User: The target is bacterial methylmalonyl-CoA epimerase.

Target sequence: MKINKVDHISVAVKDLDAAREVWEPLLGKDGPDDEFADESEHIRVARYQLGEVAIELLQSTVADGEVAKFIKAQGEGVMLVSFGVDNTRESIGELKDREYPTIGGVRTFRDNDICFIHPKQMSGVLVELKSKKSDAPVSSTVDADADAATNYGDNNDYDDNNNDDETFDTINDKG

Starting binder: LKAEFEGMTMEELKAAYKKYEKELKAGKLSKEEAKEARKKQRAILNVMLDIDPEFLDYDFIYEN

Predicted complex (target, then binder):
């Protein structure tokens, strides 16, 4: 497994709209470069791309969501760091072989495969590994449109708009 | 590795984790003993995740 880049840093906030008023002037932004919800994690996300790394502001959409629980225990602050890898499905196997404590398994979200390492072993930081999902046209390359229609349609609204930002454009990889 | 901790309750596992953490913080372990203590902590957490694959207890994570 090779870490190719830091994709983003996620900041837990109580009120996303209020946090945007403070963060956007500092970042020189007139709104997020991307904004979305993750129903499985019960969050709203505002993403601000800053060169190769993004800042994401995360608000819980429910009172007992994971972001709300983090804030109750720790207050607002940096909750997560996401690293770009070549292949998350291979990386989680290697993590398990090295006995890193993974939370759940590989998940697919917005054209990416992701997995998580437990914060207790990562200095209190929820670590995400992220790569492009491996649903590129497999044995049916000629019918590339077929898989997009049946899979998690809400995820696919972002299929190709932000994935290139986390791809390791060769400049950072050639070190 | 994990066999030592299998069969423990979640609360027993948290207590075992904290025991090794206290030993590591005390600074009295040799380099090899510290390495072994960290391996034990990792095994404990993996047993916790076998019990509850979505285990994320922020009070446990940020407890001093």
């Amino acid at each position: 497994m090779k870490i190719n880049k830091v994709d983003h840093i996620s900041v837990a906030v109580k009120d996303l709209d209020a946090a945007r008023e403070v963060w956007e002037p500092l970042l020189g932004k007139d709104g997020p470069d991307d904004e979305f919800a993750d129903e499985s994690e019960h969050i709203r996300v505002a993403r601000y791309q800053l060169g190769e790394v993004a800042i994401e502001l995360l608000q819980s959409t429910v009172a007992d969501g994971e972001v709300a629980k983090f804030i109750k225990a720790q207050g607002e602050g940096v909750m997560l760091v996401s690293f770009g890898v070549d292949n998350t499905r291979e990386s989680i196997g290697e993590l398990k072989d090295r006995e890193y404590p993974t939370i759940g398994g590989v998940r697919t979200f917005r054209d990416n495969d992701i997995c998580f390492i437990h914060p207790k072993q990562m200095s209190g930081v929820l670590v995400e590994l992220k790569s492009k999902k491996s649903d590129a046209p497999v044995s049916s390359t000629v019918d590339a449109d077929a898989d997009a229609a049946t899979n998690y349609g809400d995820n696919n609204d972002y299929d190709d708009n932000n994935n290139d930002d986390e791809t390791f454009d060769t400049i950072n990889d050639k070190g | 590795l994990k066999a030592e901790f299998e069969g423990m309750t979640m609360e027993e596992l948290k207590a075992a984790y904290k025991k090794y953490e206290k030993e590591l913080k005390a600074g009295k372990l040799s380099k090899e003993e510290a390495k072994e203590a960290r391996k034990k902590q990792r095994a404990i957490l993996n047993v916790m995740l076998d019990i509850d694959p979505e285990f994320l207890d922020y009070d446990f994570i940020y407890e001093n």

Advisor: Every structure and binding outcome discussed here is a computational prediction, not a measurement.

User: I only have budget for mutants that improve binding. Does L45E qualify?

Advisor: It doesn't; predicted binding drops sharply. Binder Leu45, in helix 2, rests against target Pro101 and His118. With glutamate, no reliable pose emerges, probably because burying a charge there is costly. The starting binder remains the template, the design that receives the edits.

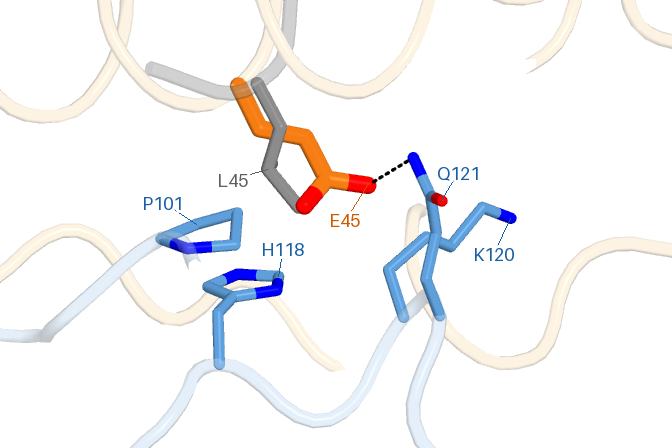
L45E beside target Pro101 and His118, with the old side chain gray, the new one orange and target residues blue. The close-ups each come from a single predicted structure, whose polar contacts are dashed; the text goes by what most predictions agree on, which may be fewer bonds.

User: Describe the change in predicted affinity from R42S.

Advisor: Predicted affinity holds steady. In binder helix 2, Arg42 hydrogen-bonds to the backbone of target Arg98 and touches Glu99, whereas serine only grazes target Glu99 and Gln121. The arginine's contacts seem dispensable, but the template stays.

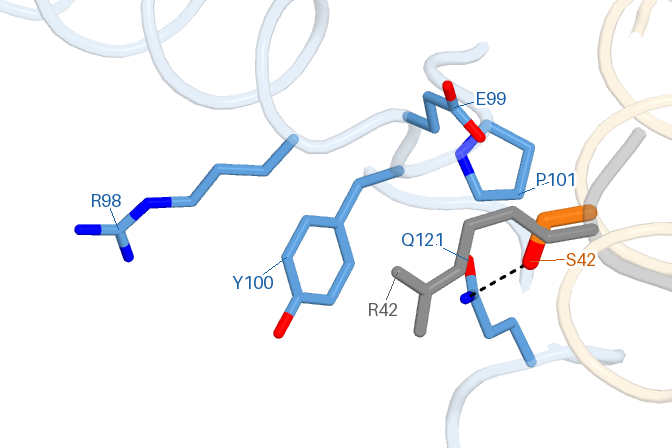
R42S beside target Arg98, Glu99 and Gln121.

User: I'm deciding whether to order Y58L. Does it bind better or worse than the template?

Advisor: Far worse, by prediction. Binder Tyr58, in helix 3, hydrogen-bonds to target Glu66 and nestles against Lys69, Phe70 and Met79. The mutant cannot be placed confidently, suggesting this site needs a large ring, a hydrogen-bond donor or both.

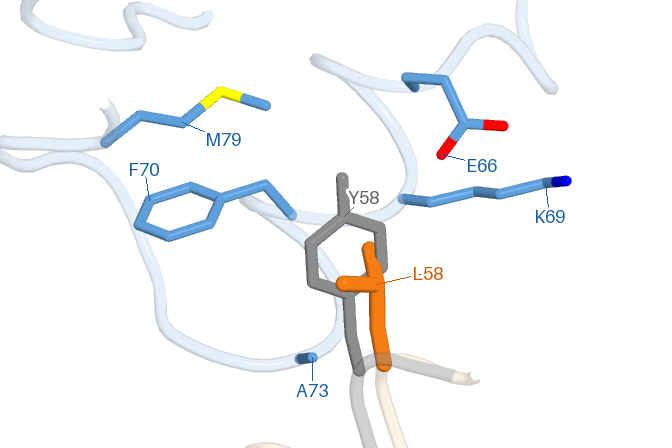
Y58L among target Glu66, Lys69, Phe70 and Met79.

User: Does D59L with I61D earn a place in my budget?

Advisor: It doesn't; predicted binding goes down. In binder helix 3, Leu59 gains contact with target Lys69, Lys72 and Ala73. Binder Asp61 forms a salt bridge with target Lys120 but gives up packing against His118 and Pro119, and the backbone hydrogen bonds to Lys120 disappear. Those losses may outweigh the gains, though neither edit is isolated.

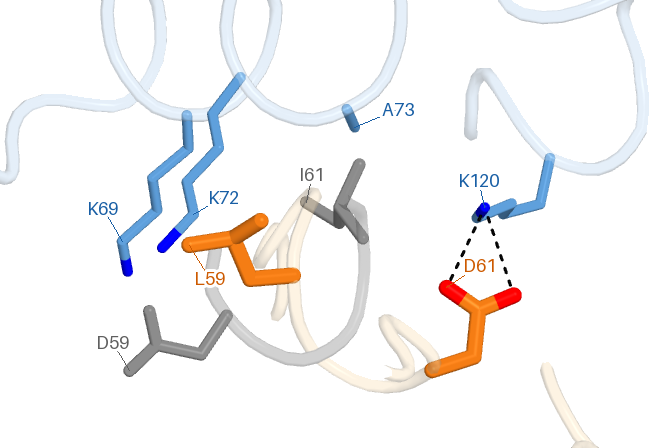
D59L and I61D near target Lys69, Lys72, Ala73 and Lys120, with the old binder overlaid on the new pose.

User: How does predicted affinity change with Y58W?

Advisor: Predicted affinity rises, and this mutant becomes the template. Binder Trp58 keeps tyrosine's contacts, including the hydrogen bond to target Glu66, and also reaches target Pro119 and Leu126. The larger indole probably fills this mostly hydrophobic pocket better while still offering a donor.

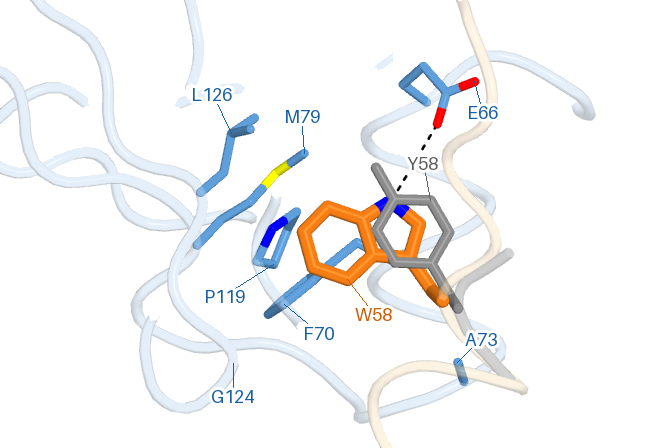
Y58W among target Glu66, Phe70, Met79, Pro119 and Leu126.

User: If I order L49F, should I expect better or worse binding?

Advisor: Much worse; modelled binding plunges. Binder Leu49, in helix 2, fits against target Pro101 and Ile103. Phenylalanine leaves the complex without a dependable pose, perhaps because its rigid ring is too bulky here.

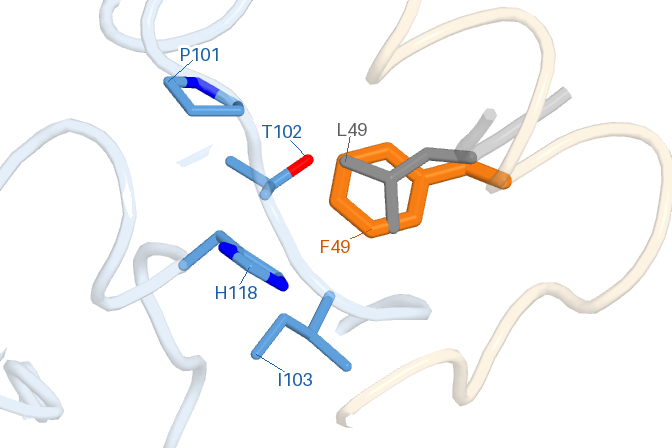
L49F beside target Pro101, Thr102 and Ile103.

User: With my budget limited to improvements, does I61V qualify?

Advisor: It qualifies; predicted binding goes up, and the template takes the edit. Binder Val61 keeps target Pro119 and the backbone hydrogen bond to Lys120, with less packing elsewhere, while binder Arg42 gains a hydrogen bond to target Gln121. These contacts don't clearly explain the gain.

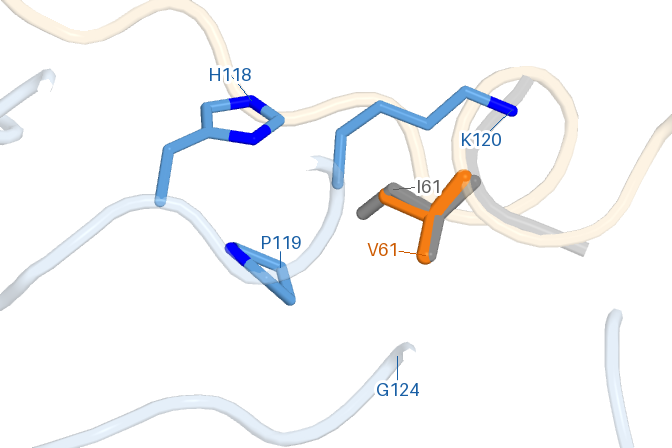
I61V beside target His118, Pro119 and Lys120.

User: Describe the effect of Q41L with F60W on affinity.

Advisor: Computed affinity rises, so both edits join the template. In binder helix 3, Trp60 retains phenylalanine's contacts with target Lys120 and adds His118. Binder position 41, in helix 2, only brushes target Gln121 before and after, and binder Arg42 loses its bond to that residue. The broader ring is a plausible cause, but the edits' effects can't be separated.

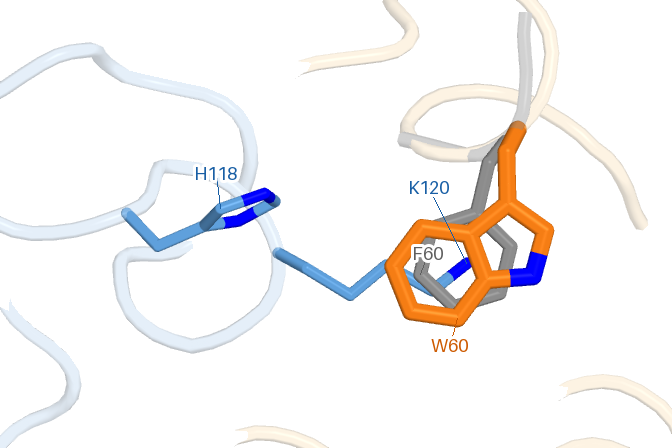
F60W beside target His118 and Lys120.

User: I'm considering ordering F55R. Is it better or worse than the template?

Advisor: Worse; predicted binding drops. Phe55, in the binder loop between helices 2 and 3, makes a backbone hydrogen bond to target His118. Arginine merely skims target Ile103 and His118, and binder Trp58 loses its bond to target Glu66. Phenylalanine may help hold the loop's shape.

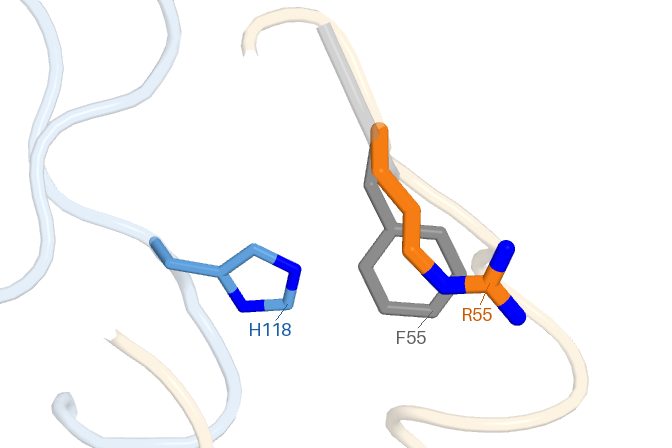
F55R beside target His118.

User: Does P53Q with F55I make the cut for my budget?

Advisor: It doesn't; modelled binding goes down. These binder loop positions keep their backbone hydrogen bonds to target Gly104 and His118, respectively, and binder Leu49 adds target Thr102. The contacts leave the decline unexplained.

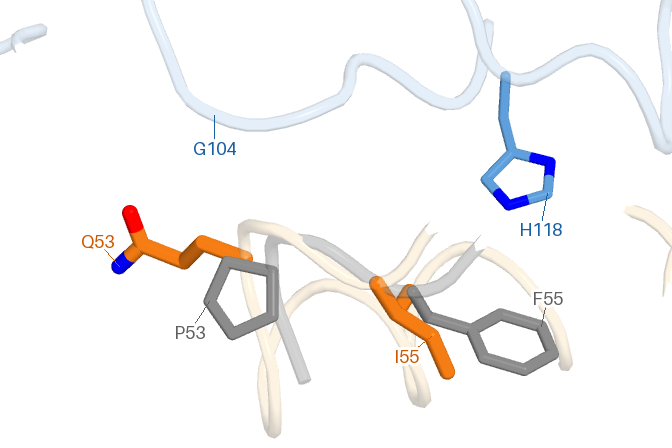
P53Q and F55I beside target Gly104 and His118.

User: What happens to predicted affinity with L56P?

Advisor: Predicted affinity falls steeply. Binder Leu56, in the same loop, lies against target Ile103 and Pro119. Proline trades Ile103 for target His118, while binder Phe55 loses its backbone bond to that histidine. Proline's constrained backbone probably distorts the loop.

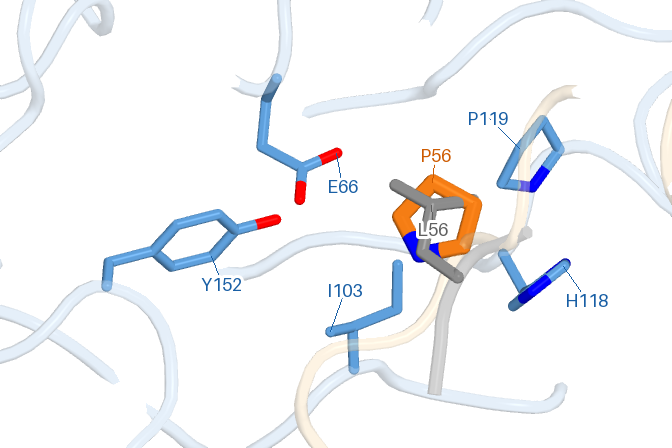
L56P near target Ile103, His118 and Pro119.

User: Before I order Y17W with E21R, does it bind better or worse?

Advisor: Worse; computed binding drops. In binder helix 1, Trp17 still touches target Lys120 but lacks tyrosine's hydrogen bond to Gln121. Replacing binder Glu21 removes a salt bridge with target Lys120, and the like-charged arginine finds no lasting partner. Either loss could matter.

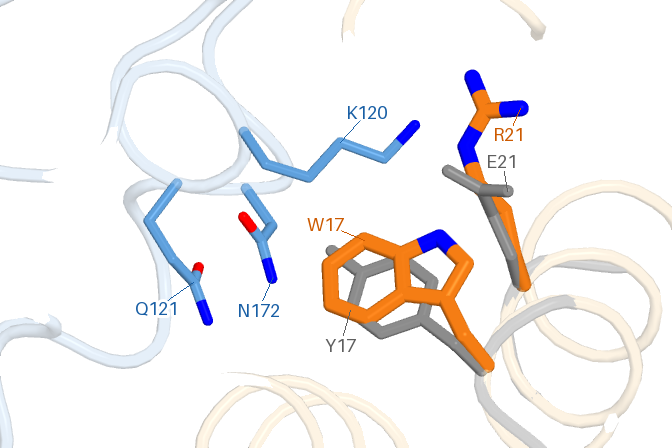
Y17W and E21R near target Lys120 and Gln121, with the old binder overlaid on the new pose.

User: Is L56F with V61T an improvement I can budget for?

Advisor: No; predicted binding goes down. Binder Phe56 adds target Leu126, but binder Thr61 stops packing against target Lys120. Binder Leu49 also loses target Ile103, and binder Trp58 shifts its hydrogen bond to target Glu66's backbone. Crowding from the ring or threonine's polarity could be responsible.

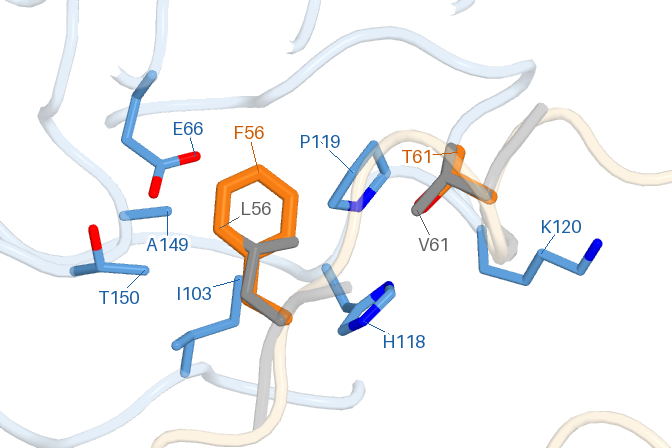
L56F and V61T near target Ile103, Pro119 and Lys120, with the old binder overlaid on the new pose.

User: Describe the affinity change from Y17F.

Advisor: Predicted affinity falls. Binder Phe17 still leans on target Lys120 but cannot hydrogen-bond to Gln121. Since only the hydroxyl is removed, that bond appears useful.

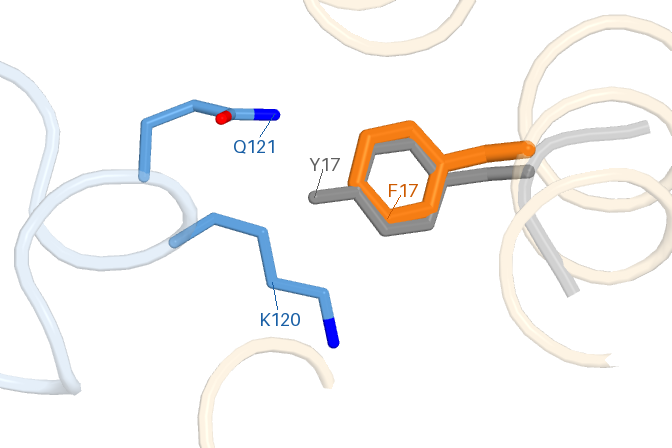
Y17F beside target Lys120 and Gln121.

User: I might order W58Y with V61I. Is it better or worse than the template?

Advisor: Worse; modelled binding drops. Binder Tyr58 loses tryptophan's reach to target Pro119 and Leu126 and its hydrogen bond to Glu66. Binder Ile61 regains target His118 as binder Trp60 loses it. The result agrees with the earlier single edits that this mutant reverses.

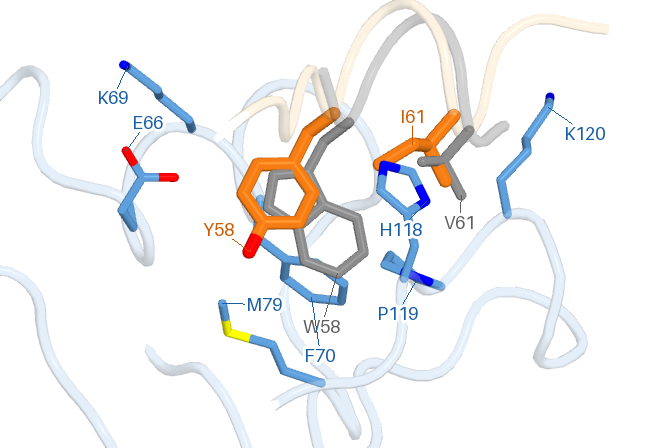
W58Y and V61I among target Glu66, Phe70, His118 and Pro119.

User: Does E21W with R42Y qualify for my budget?

Advisor: It doesn't; predicted binding goes down. Binder Tyr42 exchanges target Glu99 for Tyr100, Pro101 and Gln121. Meanwhile, target Lys120 loses its salt bridge and its packing with binder Val61, and binder Trp21 makes no stable contact. The missing bridge may be the cause, though position 21 is never edited alone.

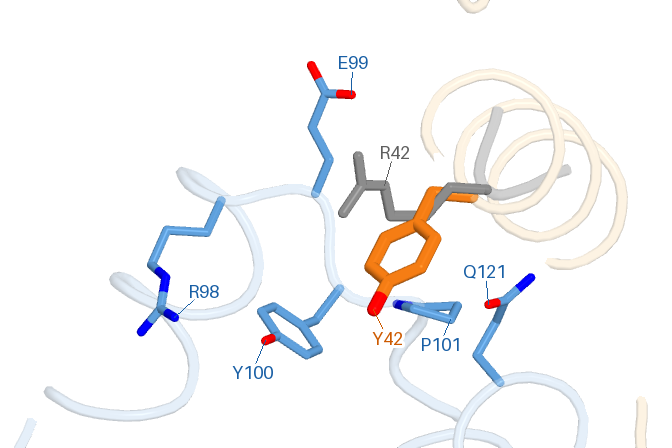
R42Y beside target Glu99, Tyr100, Pro101 and Gln121.

User: How does affinity respond to L49A?

Advisor: Predicted affinity falls. Binder Ala49 loses target Pro101 and Ile103 and scarcely reaches Thr102. Binder Glu21, Arg42 and Phe55 lose contacts too. Taken with L49F, this suggests a space sized for leucine.

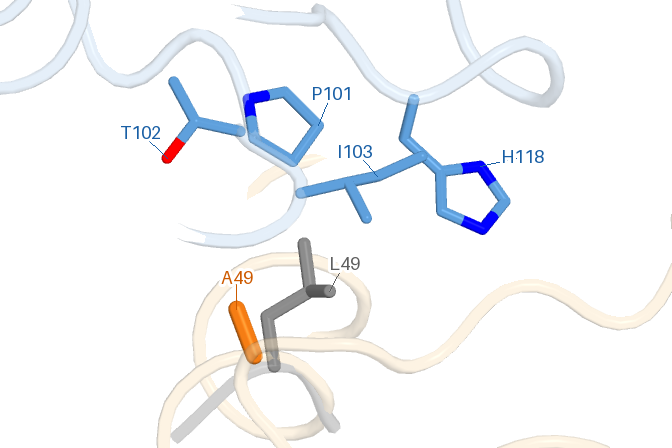
L49A beside target Pro101, Thr102 and Ile103.

User: Which design comes out best overall?

Advisor: The template carrying Q41L, Y58W, F60W and I61V. It is predicted to bind far better than the starting binder, with a confidently modelled interface.

Final sequence: LKAEFEGMTMEELKAAYKKYEKELKAGKLSKEEAKEARKKLRAILNVMLDIDPEFLDWDWVYEN

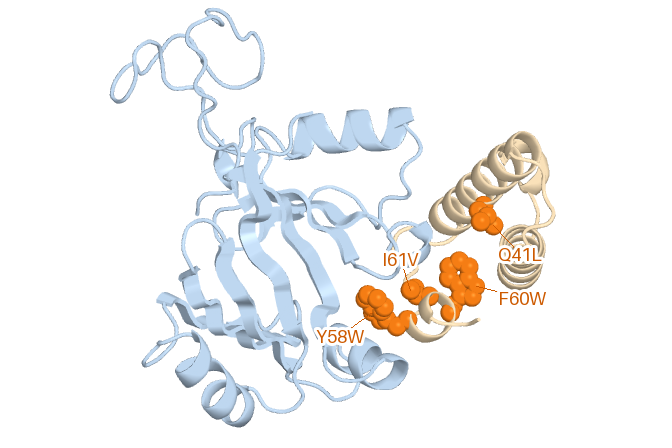
The final complex, with the target pale blue, the binder pale orange and side chains that differ from the start as orange spheres.

User: What does this target want from a binder?

Advisor: The predictions favor tryptophan at binder position 58, filling the pocket around target Phe70, Met79, Pro119 and Leu126 while hydrogen-bonding to Glu66. They favor leucines at binder positions 45, 49 and 56, covering target Pro101, Ile103, His118 and Pro119.

Around target Lys120 and Gln121, they prefer a binder with tyrosine's hydroxyl at 17 and a small hydrophobic valine at 61. Glutamate at 21 and tryptophan at 60 also look suitable, on evidence from paired edits only. Binder Asn46, Glu54 and Tyr62 contact target Glu99, Arg107 and Phe70, respectively, but remain untested, while binder position 42 tolerates serine.

The predictions argue against a negative charge at binder position 45, a much larger or smaller side chain at 49, and shrinking the residue at 58. They also favor leaving the binder's loop intact, avoiding arginine at 55 and especially proline at 56.